Substitutions in a nanobody against a Bacteroidota SDR family NAD(P)-dependent oxidoreductase

Target sequence: MSKLKNKVAVITGGNSGIGFGIAEAFKNEGASGTITGRNEVTLNNAVAALKSDFIGIAGDVTKSDDLENIFKKTSDKFGKIDVLVVNAGGVVDGLPMADIENITEEGYDRYMDLNLKSSYFTVKKALPYLNDGASIILIGSSAAHRAAPGMAIYSAAKAAIISLAKGLSLDLLPRKIRVNTLSPDL

Starting nanobody, numbered sequentially along the chain: QVQLQESGGGLVQPGGSLRLSCAASGSISSPAIYGWYRQTPGNQRELVATILGPSFKDYADSLKGRFTISRENAENTVYLQMNSLKPEDTAIYYCKYDNPFLPGVDEEYWGQGTQVTVSS

This is the structural model for those sequences.
């Protein structure tokens, strides 16, 4: 019947794409929790579609205070978290991917911040709010395994997510928290 | 344990259509992600399509518009409708079941594959 009944979930970047698809699937299995996103319009639309079982908290996953706020408010409303989906990432707003001749150091930093660093610190900031036995899913990309012009830094970050999941799974084994990757073809 | 059985492969002429089926049995859990992958000799398996929950479907960019993934919940069966087939679509097609979402459960299963051959 409802496999996630009474379970609490957080999905970063849950306002569109696979993040919303996961949130919708979780709601249909009886979960409650939080979706996040930076775009308040798409976030509000996604929350309306998920009805009262989910709330939306606007936030930028590259900002530590926003991450703390997301997890604190989720815990205050629903209790500790059973499933964390780390999905926020992708193209940096206003900064298209660039090849090695055209990438700036700022561009490099912003892509790494969004697509790798934010995943690590999303997990770290969530730890006080996770139940033992929780599941963490890091959303990867087929770009981790395939090369394309202009995508080297993004692909490197997504390949690092695969390795990160393995290392975090070892770190969190004493709490019986599992860390896995899921790589949709984006 | 989950078992996946693919069917519907075969020989087809360019421009033709096939519908692949993936029947899942055993200890099926929801929510779960189903995917179709394909493999040509000497290459890694590549994602063809993914389906999750009521509304999420995604496709490899080069296949969008020609291939459609769908699901029959009552029978735990996932389909891949392949239209306008090209010789480049010749491959072994695999079904994947993946459920990383349930606390304390980590499940990934593959079918044995079904051959699709597109030749004039």
């Amino acid at each position: 019947m409802s496999k996630l009944k009474n379970k609490v979930a957080v999905i970063t970047g849950g306002n569109s794409g696979i993040g919303f698809g996961i949130a919708e699937a979780f709601k249909n299995e009886g979960a409650s929790g939080t979706i996040t996103g930076r775009n308040e319009v798409t976030l509000n639309n996604a929350v309306a579609a998920l009805k009262s079982d989910f709330i939306g908290i606007a936030g930028d996953v590259t900002k530590s205070d926003d991450l703390e706020n997301i997890f604190k408010k989720t815990s205050d409303k629903f209790g500790k978290i059973d499933v964390l989906v780390v999905n926020a990432g992708g193209v940096v707003d206003g900064l298209p991917m660039a090849d090695i001749e055209n990438i700036t150091e700022e561009g490099y930093d912003r892509y790494m911040d969004l697509n790798l660093k934010s995943s690590y610190f999303t997990v770290k900031k969530a730890l006080p709010y996770l139940n033992d036995g929780a599941s963490i899913i890091l959303i990867g990309s087929s770009a981790a395994h395939r090369a394309a012009p202009g995508m080297a830094i993004y692909s490197a970050a997504k390949a690092a997510i695969i390795s990160l999941a393995k290392g975090l799974s070892l770190d969190l084994l004493p709490r019986k928290i599992r860390v896995n990757t899921l790589s949709p073809d984006l | 344990q989950v078992q996946l059985q693919e069917s519907g492969g075969g020989l087809v002429q360019p421009g033709g259509s096939l519908r692949l089926s993936c029947a899942a049995s055993g200890s099926i859990s929801s929510p779960a992600i189903y995917g179709w992958y394909r493999q040509t000799p000497g290459n890694q398996r590549e994602l063809v399509a993914t389906i999750l929950g009521p509304s999420f479907k995604d496709y490899a960019d080069s296949l969008k518009g020609r291939f459609t993934i769908s699901r029959e919940n009552a029978e735990n069966t996932v389909y891949l409708q392949m239209n306008s087939l090209k010789p480049e679509d010749t491959a072994i097609y695999y079904c994947k079941y993946d459920n990383p979402f349930l606390p304390g459960v980590d499940e990934e299963y593959w079918g044995q594959g079904t051959q699709v051959t597109v030749s004039s």

All structures and outcomes described here are predictions from a structural model and have not been verified by measurement.

(1) The first mutant carries L102F and D106G in CDR3, where L102 rests against target L4 and D106 against target R178. Predicted affinity decreases relative to the starting design, which remains the reference. The mutant cannot be placed reliably on the target, so its contacts are unknown. A bulkier residue at 102 or the missing side chain at 106 could be responsible.

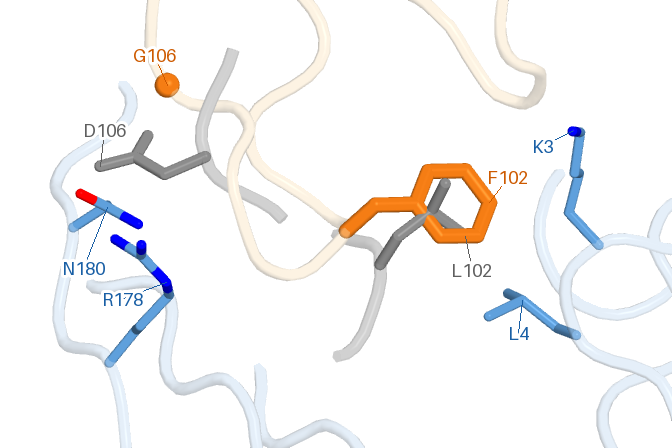
L102F and D106G near target K3, L4, R178 and N180, with old side chains in gray, new ones in orange and target residues in blue. Only one of the repeated predictions is pictured each time, with dashes for its possible hydrogen bonds; the text goes by what most predictions agree on, which may be fewer bonds.

(2) G53Y replaces a CDR2 glycine that grazes target A25, and F101L a CDR3 ring lying against target I22, F26 and I137. Introducing the pair lowers the predicted affinity. No dependable binding geometry emerges. Leucine may underfill the hydrophobic site, or tyrosine may crowd the neighboring helix.

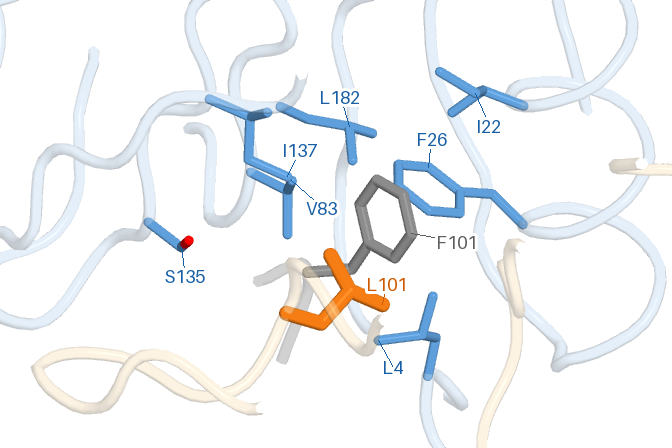
F101L with target I22, F26, I137 and L182.

(3) F101M alters the same ring, while G104W replaces a CDR3 glycine whose backbone hydrogen-bonds to target R178. The net prediction is poorer binding. The orientation of the nanobody is again uncertain. Flexible methionine may be a poor substitute for a flat aromatic surface, and the loop may have no room for tryptophan.

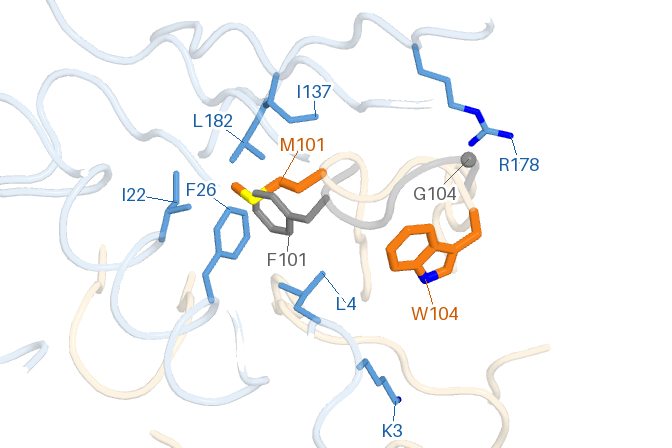
F101M and G104W with target I22, F26, I137 and R178.

(4) F56L changes a CDR2 residue touching target G17, I18 and G21. P100W changes a CDR3 residue that contacts target I137 and makes a backbone hydrogen bond to target S135. Together they are predicted to be detrimental to binding. No trustworthy complex is obtained, possibly because proline shapes the loop or because leucine covers less surface than phenylalanine.

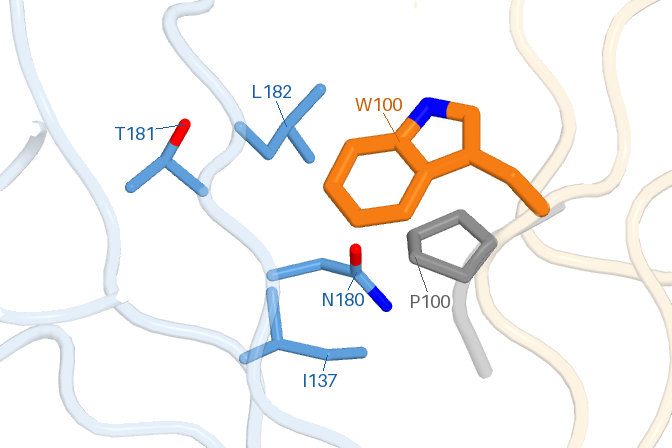
P100W with target I137, N180, T181 and L182.

(5) D58E lengthens a CDR2 residue with no persistent target contact, and D106R reverses the charge lying against target R178. Upon these substitutions, the complex is predicted to form more readily, and the mutant becomes the reference. R106 lies along target R178 and hydrogen-bonds to target N180, while E58 brushes target H145, S183 and D185.

The whole nanobody also shifts. In CDR1, S27 and S29 engage target K3 and S30 bonds to target E29, whereas P31 leaves target L4 and E29; in CDR2, L52 leaves target A25. Charge attraction cannot explain placing one arginine beside another, so the benefit may come from longer reach and the new orientation.

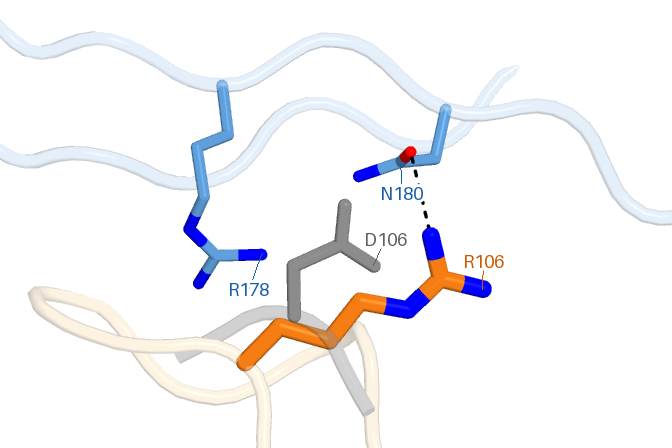
D106R with target R178 and N180.

(6) K57T in CDR2 and G104D in CDR3 alter residues whose backbones now hydrogen-bond to those of target D185 and G133, respectively. The computed verdict is a gain, and both substitutions enter the reference. The backbone bonds persist, and binder L52 loses contact with target I22. These contacts do not explain the improvement.

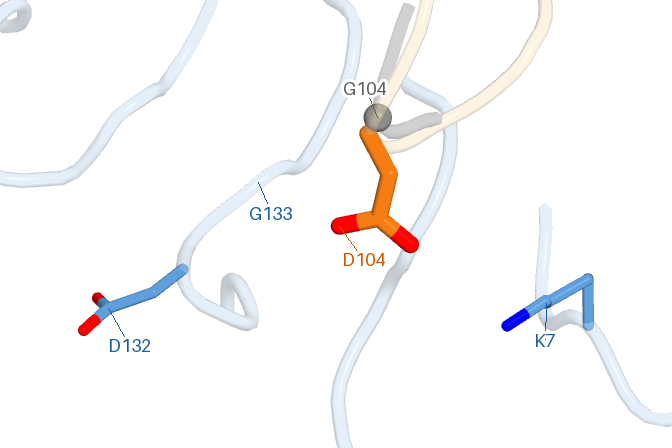
G104D with target K7, D132 and G133.

(7) P31L replaces a CDR1 proline touching target A25 and F26, and G53L a CDR2 glycine that now has no steady partner. Predicted affinity increases, making this mutant the reference. L31 keeps the proline's contacts and extends to target L4 and E29, while L53 settles against target G21. Binder S27 adds a hydrogen bond to target K3, and S29 and S30 add bonds to target E29. The leucines plausibly improve coverage of the helix, where the target's small glycine and alanine leave room, although neither is tested alone.

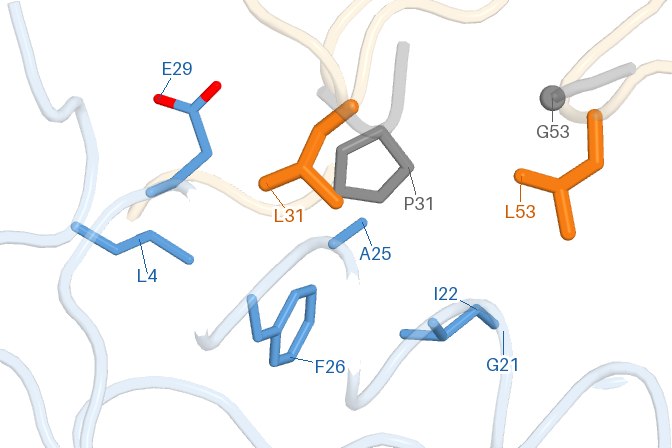
P31L and G53L with target L4, G21, A25, F26 and E29.

(8) P100D and P103V replace the CDR3 prolines. P100 touches target I137 and makes backbone hydrogen bonds to target S135 and R178, while P103 sits against target K7 and D82. Introducing the pair sharply lowers the predicted affinity. The binding mode can no longer be assigned. The prolines probably hold the loop in shape for backbone bonding, and aspartate would also put a charge beside a hydrophobic target residue.

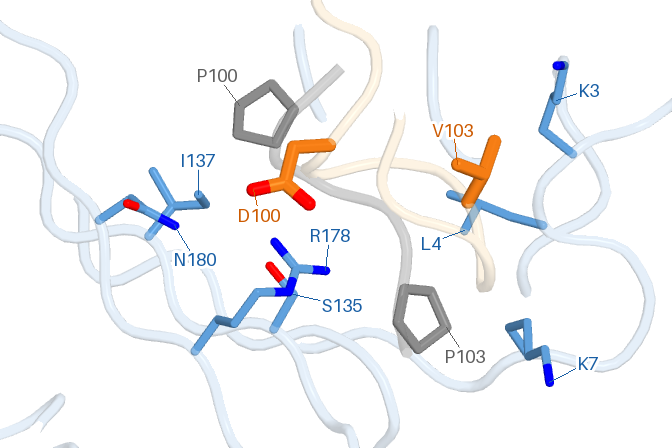
P100D and P103V laid onto the earlier design's pose, with target K7, S135, I137 and R178.

(9) Y34M changes a CDR1 residue with no lasting target contact, and V105K a CDR3 residue that only skims target R178. The overall prediction is improved binding, and both are carried into the reference. Neither new side chain gains a partner, but binder F56 now reaches target I139 and E58 rests against target S183. The effect may be indirect, through a small adjustment in how CDR2 sits.

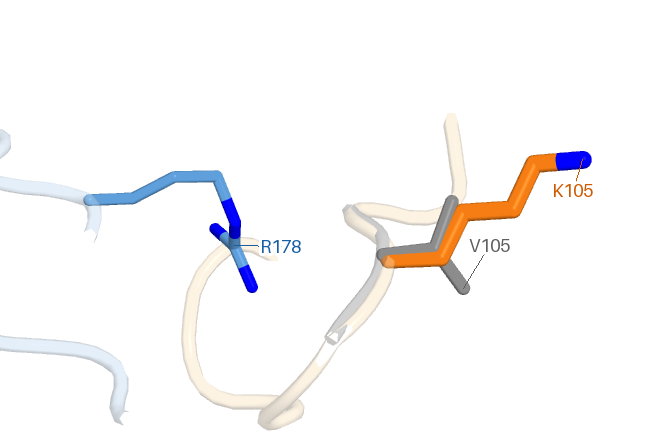
V105K with target R178.

(10) S27Y and S30H replace CDR1 serines that hydrogen-bond, through both backbone and side chain, to target K3 and E29, respectively. Applied to the reference, they are predicted to be detrimental. Y27 touches target M1 and K3 and bonds to target E29 and the M1 backbone, while H30 keeps only its backbone bond. Binder F101 gains target I22, but F56 loses target I139, L182 and P184. New contacts at the edge seem to come at the expense of hydrophobic packing elsewhere.

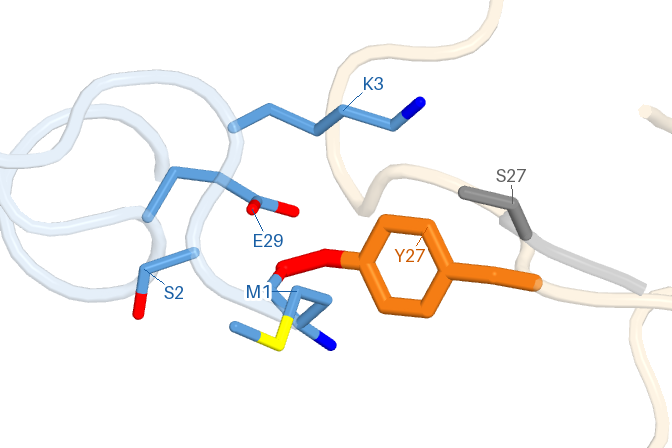
S27Y with target M1, S2, K3 and E29.

(11) Y59W enlarges a CDR2 residue in marginal contact with target H145, R146 and D185. F101L shrinks the ring that now touches target F26, V85, I137 and L182. Upon these changes, the complex is predicted to form less readily. W59 leans against target D185, and L101 keeps its backbone bond to target S135 but no longer reaches target V85 or L182. Binder P103 gains target V83, while L102 loses target K3. Incomplete filling of the site at 101 is a likely cause, consistent with mutants 2 and 3.

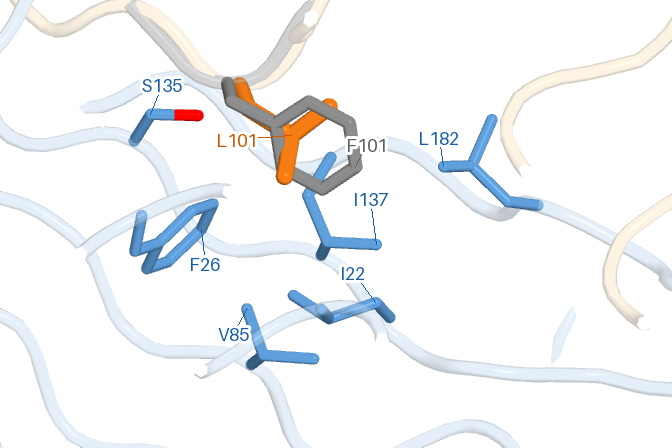
F101L with target F26, V85, S135, I137 and L182.

(12) S55Y replaces a CDR2 serine that just reaches target I18, and P103Y the proline against target K7 and D82. The computed verdict is a large loss. The model finds no convincing placement. As in mutant 8, removing P103 may disrupt CDR3, although either tyrosine could also be too bulky.

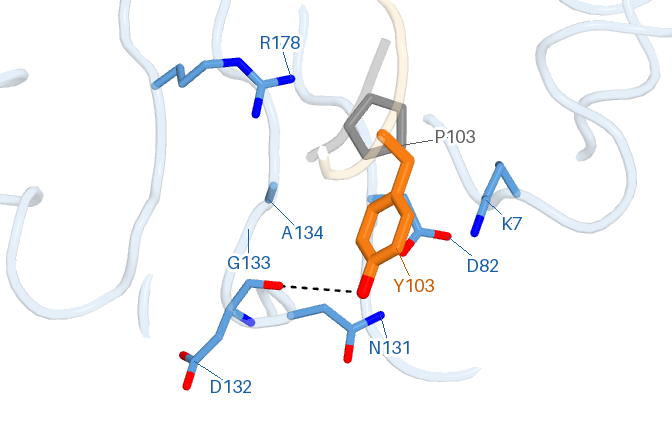
P103Y with target K7, D82, G133 and R178.

(13) L53R and Y59R put arginines into CDR2, replacing the leucine on target G21 and the tyrosine lightly touching target H145, R146 and D185. Predicted affinity decreases relative to the reference. R53 stays against target G21, bonds to its backbone and forms a salt bridge with target E24. R59 only grazes target D185, and framework K64 of the binder loses its salt bridge to that residue. The new polar contacts may fail to repay this loss and the cost of shedding water from arginine.

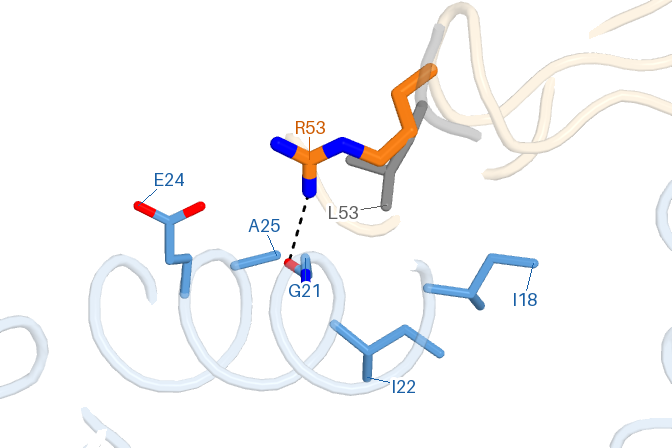
L53R with target G21, I22, E24 and A25.

(14) L53H alters the same leucine, and F56M replaces the ring that contacts target I18, I22, I139, L182 and P184. Introducing both greatly lowers the predicted affinity. H53 has no stable partner, and M56 loses target I22 and I139. Binder E58 and F101 also part from target S183 and V85, respectively, although R106 gains contact with target R178. The likely cause is weaker hydrophobic packing across CDR2.

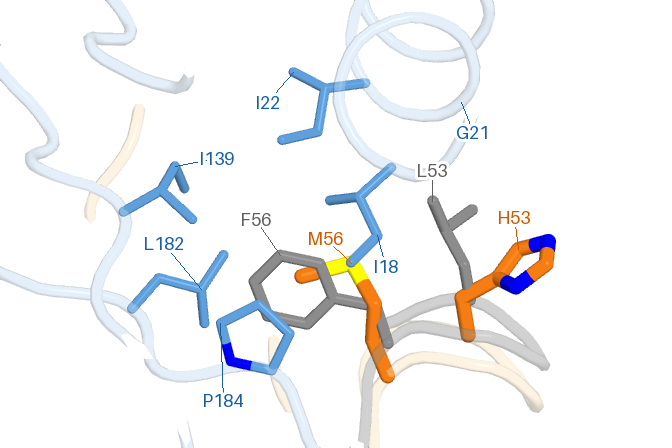
F56M and L53H with target I18, G21, I22, I139 and L182.

(15) I33V shortens a CDR1 residue on target L182, and R106G removes the CDR3 side chain bonded to target N180. On balance, poorer binding is predicted. V33 still touches target L182, whereas G106 loses the bond and hardly meets target R178. Glycine at 106 also appears in the unfavorable mutant 1 and may leave the loop too flexible, though the smaller valine could contribute.

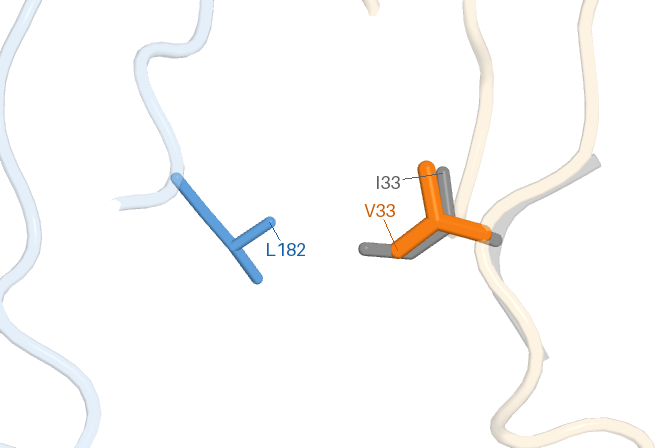
I33V with target L182.

(16) S30D changes the CDR1 serine bonded to target E29, and L53I the CDR2 leucine on target G21. The combination is predicted to be roughly neutral, and the reference is retained. D30 keeps only the backbone bond, while I53 preserves the contact with target G21. The serine hydroxyl appears dispensable, and a similar aliphatic residue seems to serve at 53.

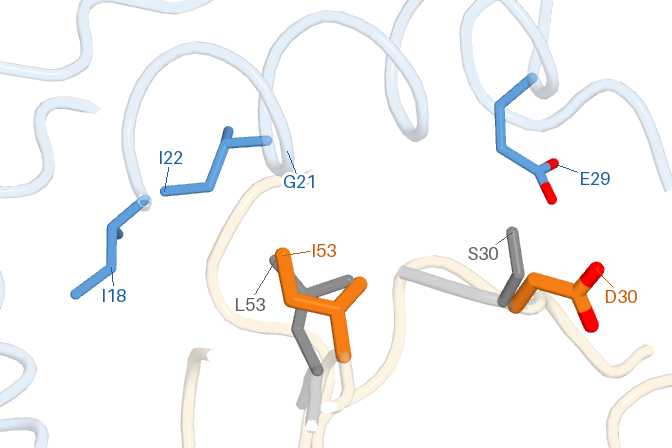
L53I and S30D with target I18, G21, I22 and E29.

(17) L31T replaces the CDR1 leucine touching target L4, A25, F26 and E29, and R106K the CDR3 arginine bonded to target N180. Upon these substitutions, the complex is predicted to form about as readily, and the reference stands. T31 loses only target L4, while K106 gives up the hydrogen bond and brushes target R178. Neither lost contact seems essential, so a long side chain at 106 may matter more than the bond itself.

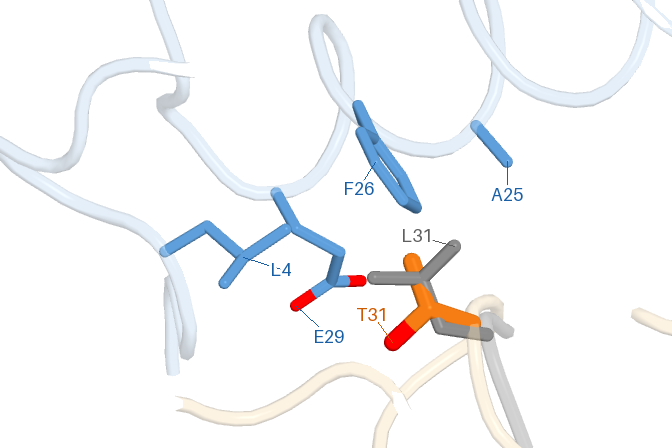
L31T with target L4, A25, F26 and E29.

The best design is mutant 9, carrying P31L, Y34M, G53L, K57T, D58E, G104D, V105K and D106R. It is predicted to bind far better than the starting nanobody, with a confidently modelled interface.

Final sequence: QVQLQESGGGLVQPGGSLRLSCAASGSISSLAIMGWYRQTPGNQRELVATILLPSFTEYADSLKGRFTISRENAENTVYLQMNSLKPEDTAIYYCKYDNPFLPDKREEYWGQGTQVTVSS

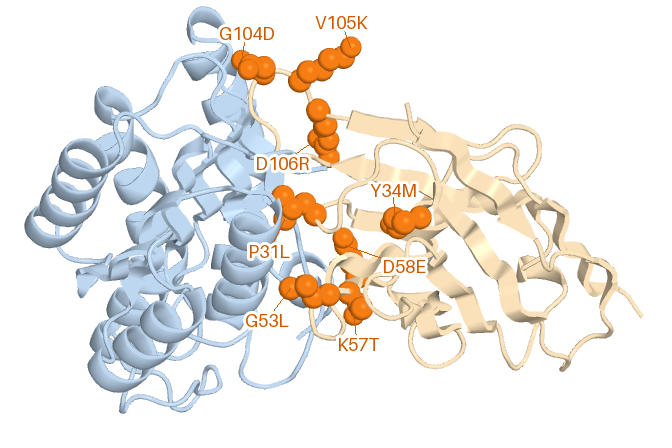
The final complex, with the target in pale blue, the nanobody in pale orange and side chains that differ from the start as orange spheres.

The predictions favor a binder that covers the target's hydrophobic helix and strand surfaces with phenylalanines: F56 against target I18, I22, I139, L182 and P184, and F101 against target F26, V85, I137 and L182. Around them, the preferred binder residues are isoleucine at 33, leucine or isoleucine at 53, and leucine or threonine at 31. Prolines at 100 and 103 probably shape CDR3 for backbone bonds to target G133, S135 and R178, and a long basic residue suits 106. At the rim, the favored design bonds CDR1 serines to target K3 and E29 and the T57 backbone to target D185, with salt bridges from binder D61, K64 and E107 to target R146, D185 and K3, respectively.

The predictions disfavor leucine or methionine in place of either phenylalanine, loss of those prolines, glycine at 106, aromatic or charged residues at 53, and bulky replacements at 27, 55 or 104. Because every mutant combines two substitutions, these preferences for single positions remain inferences.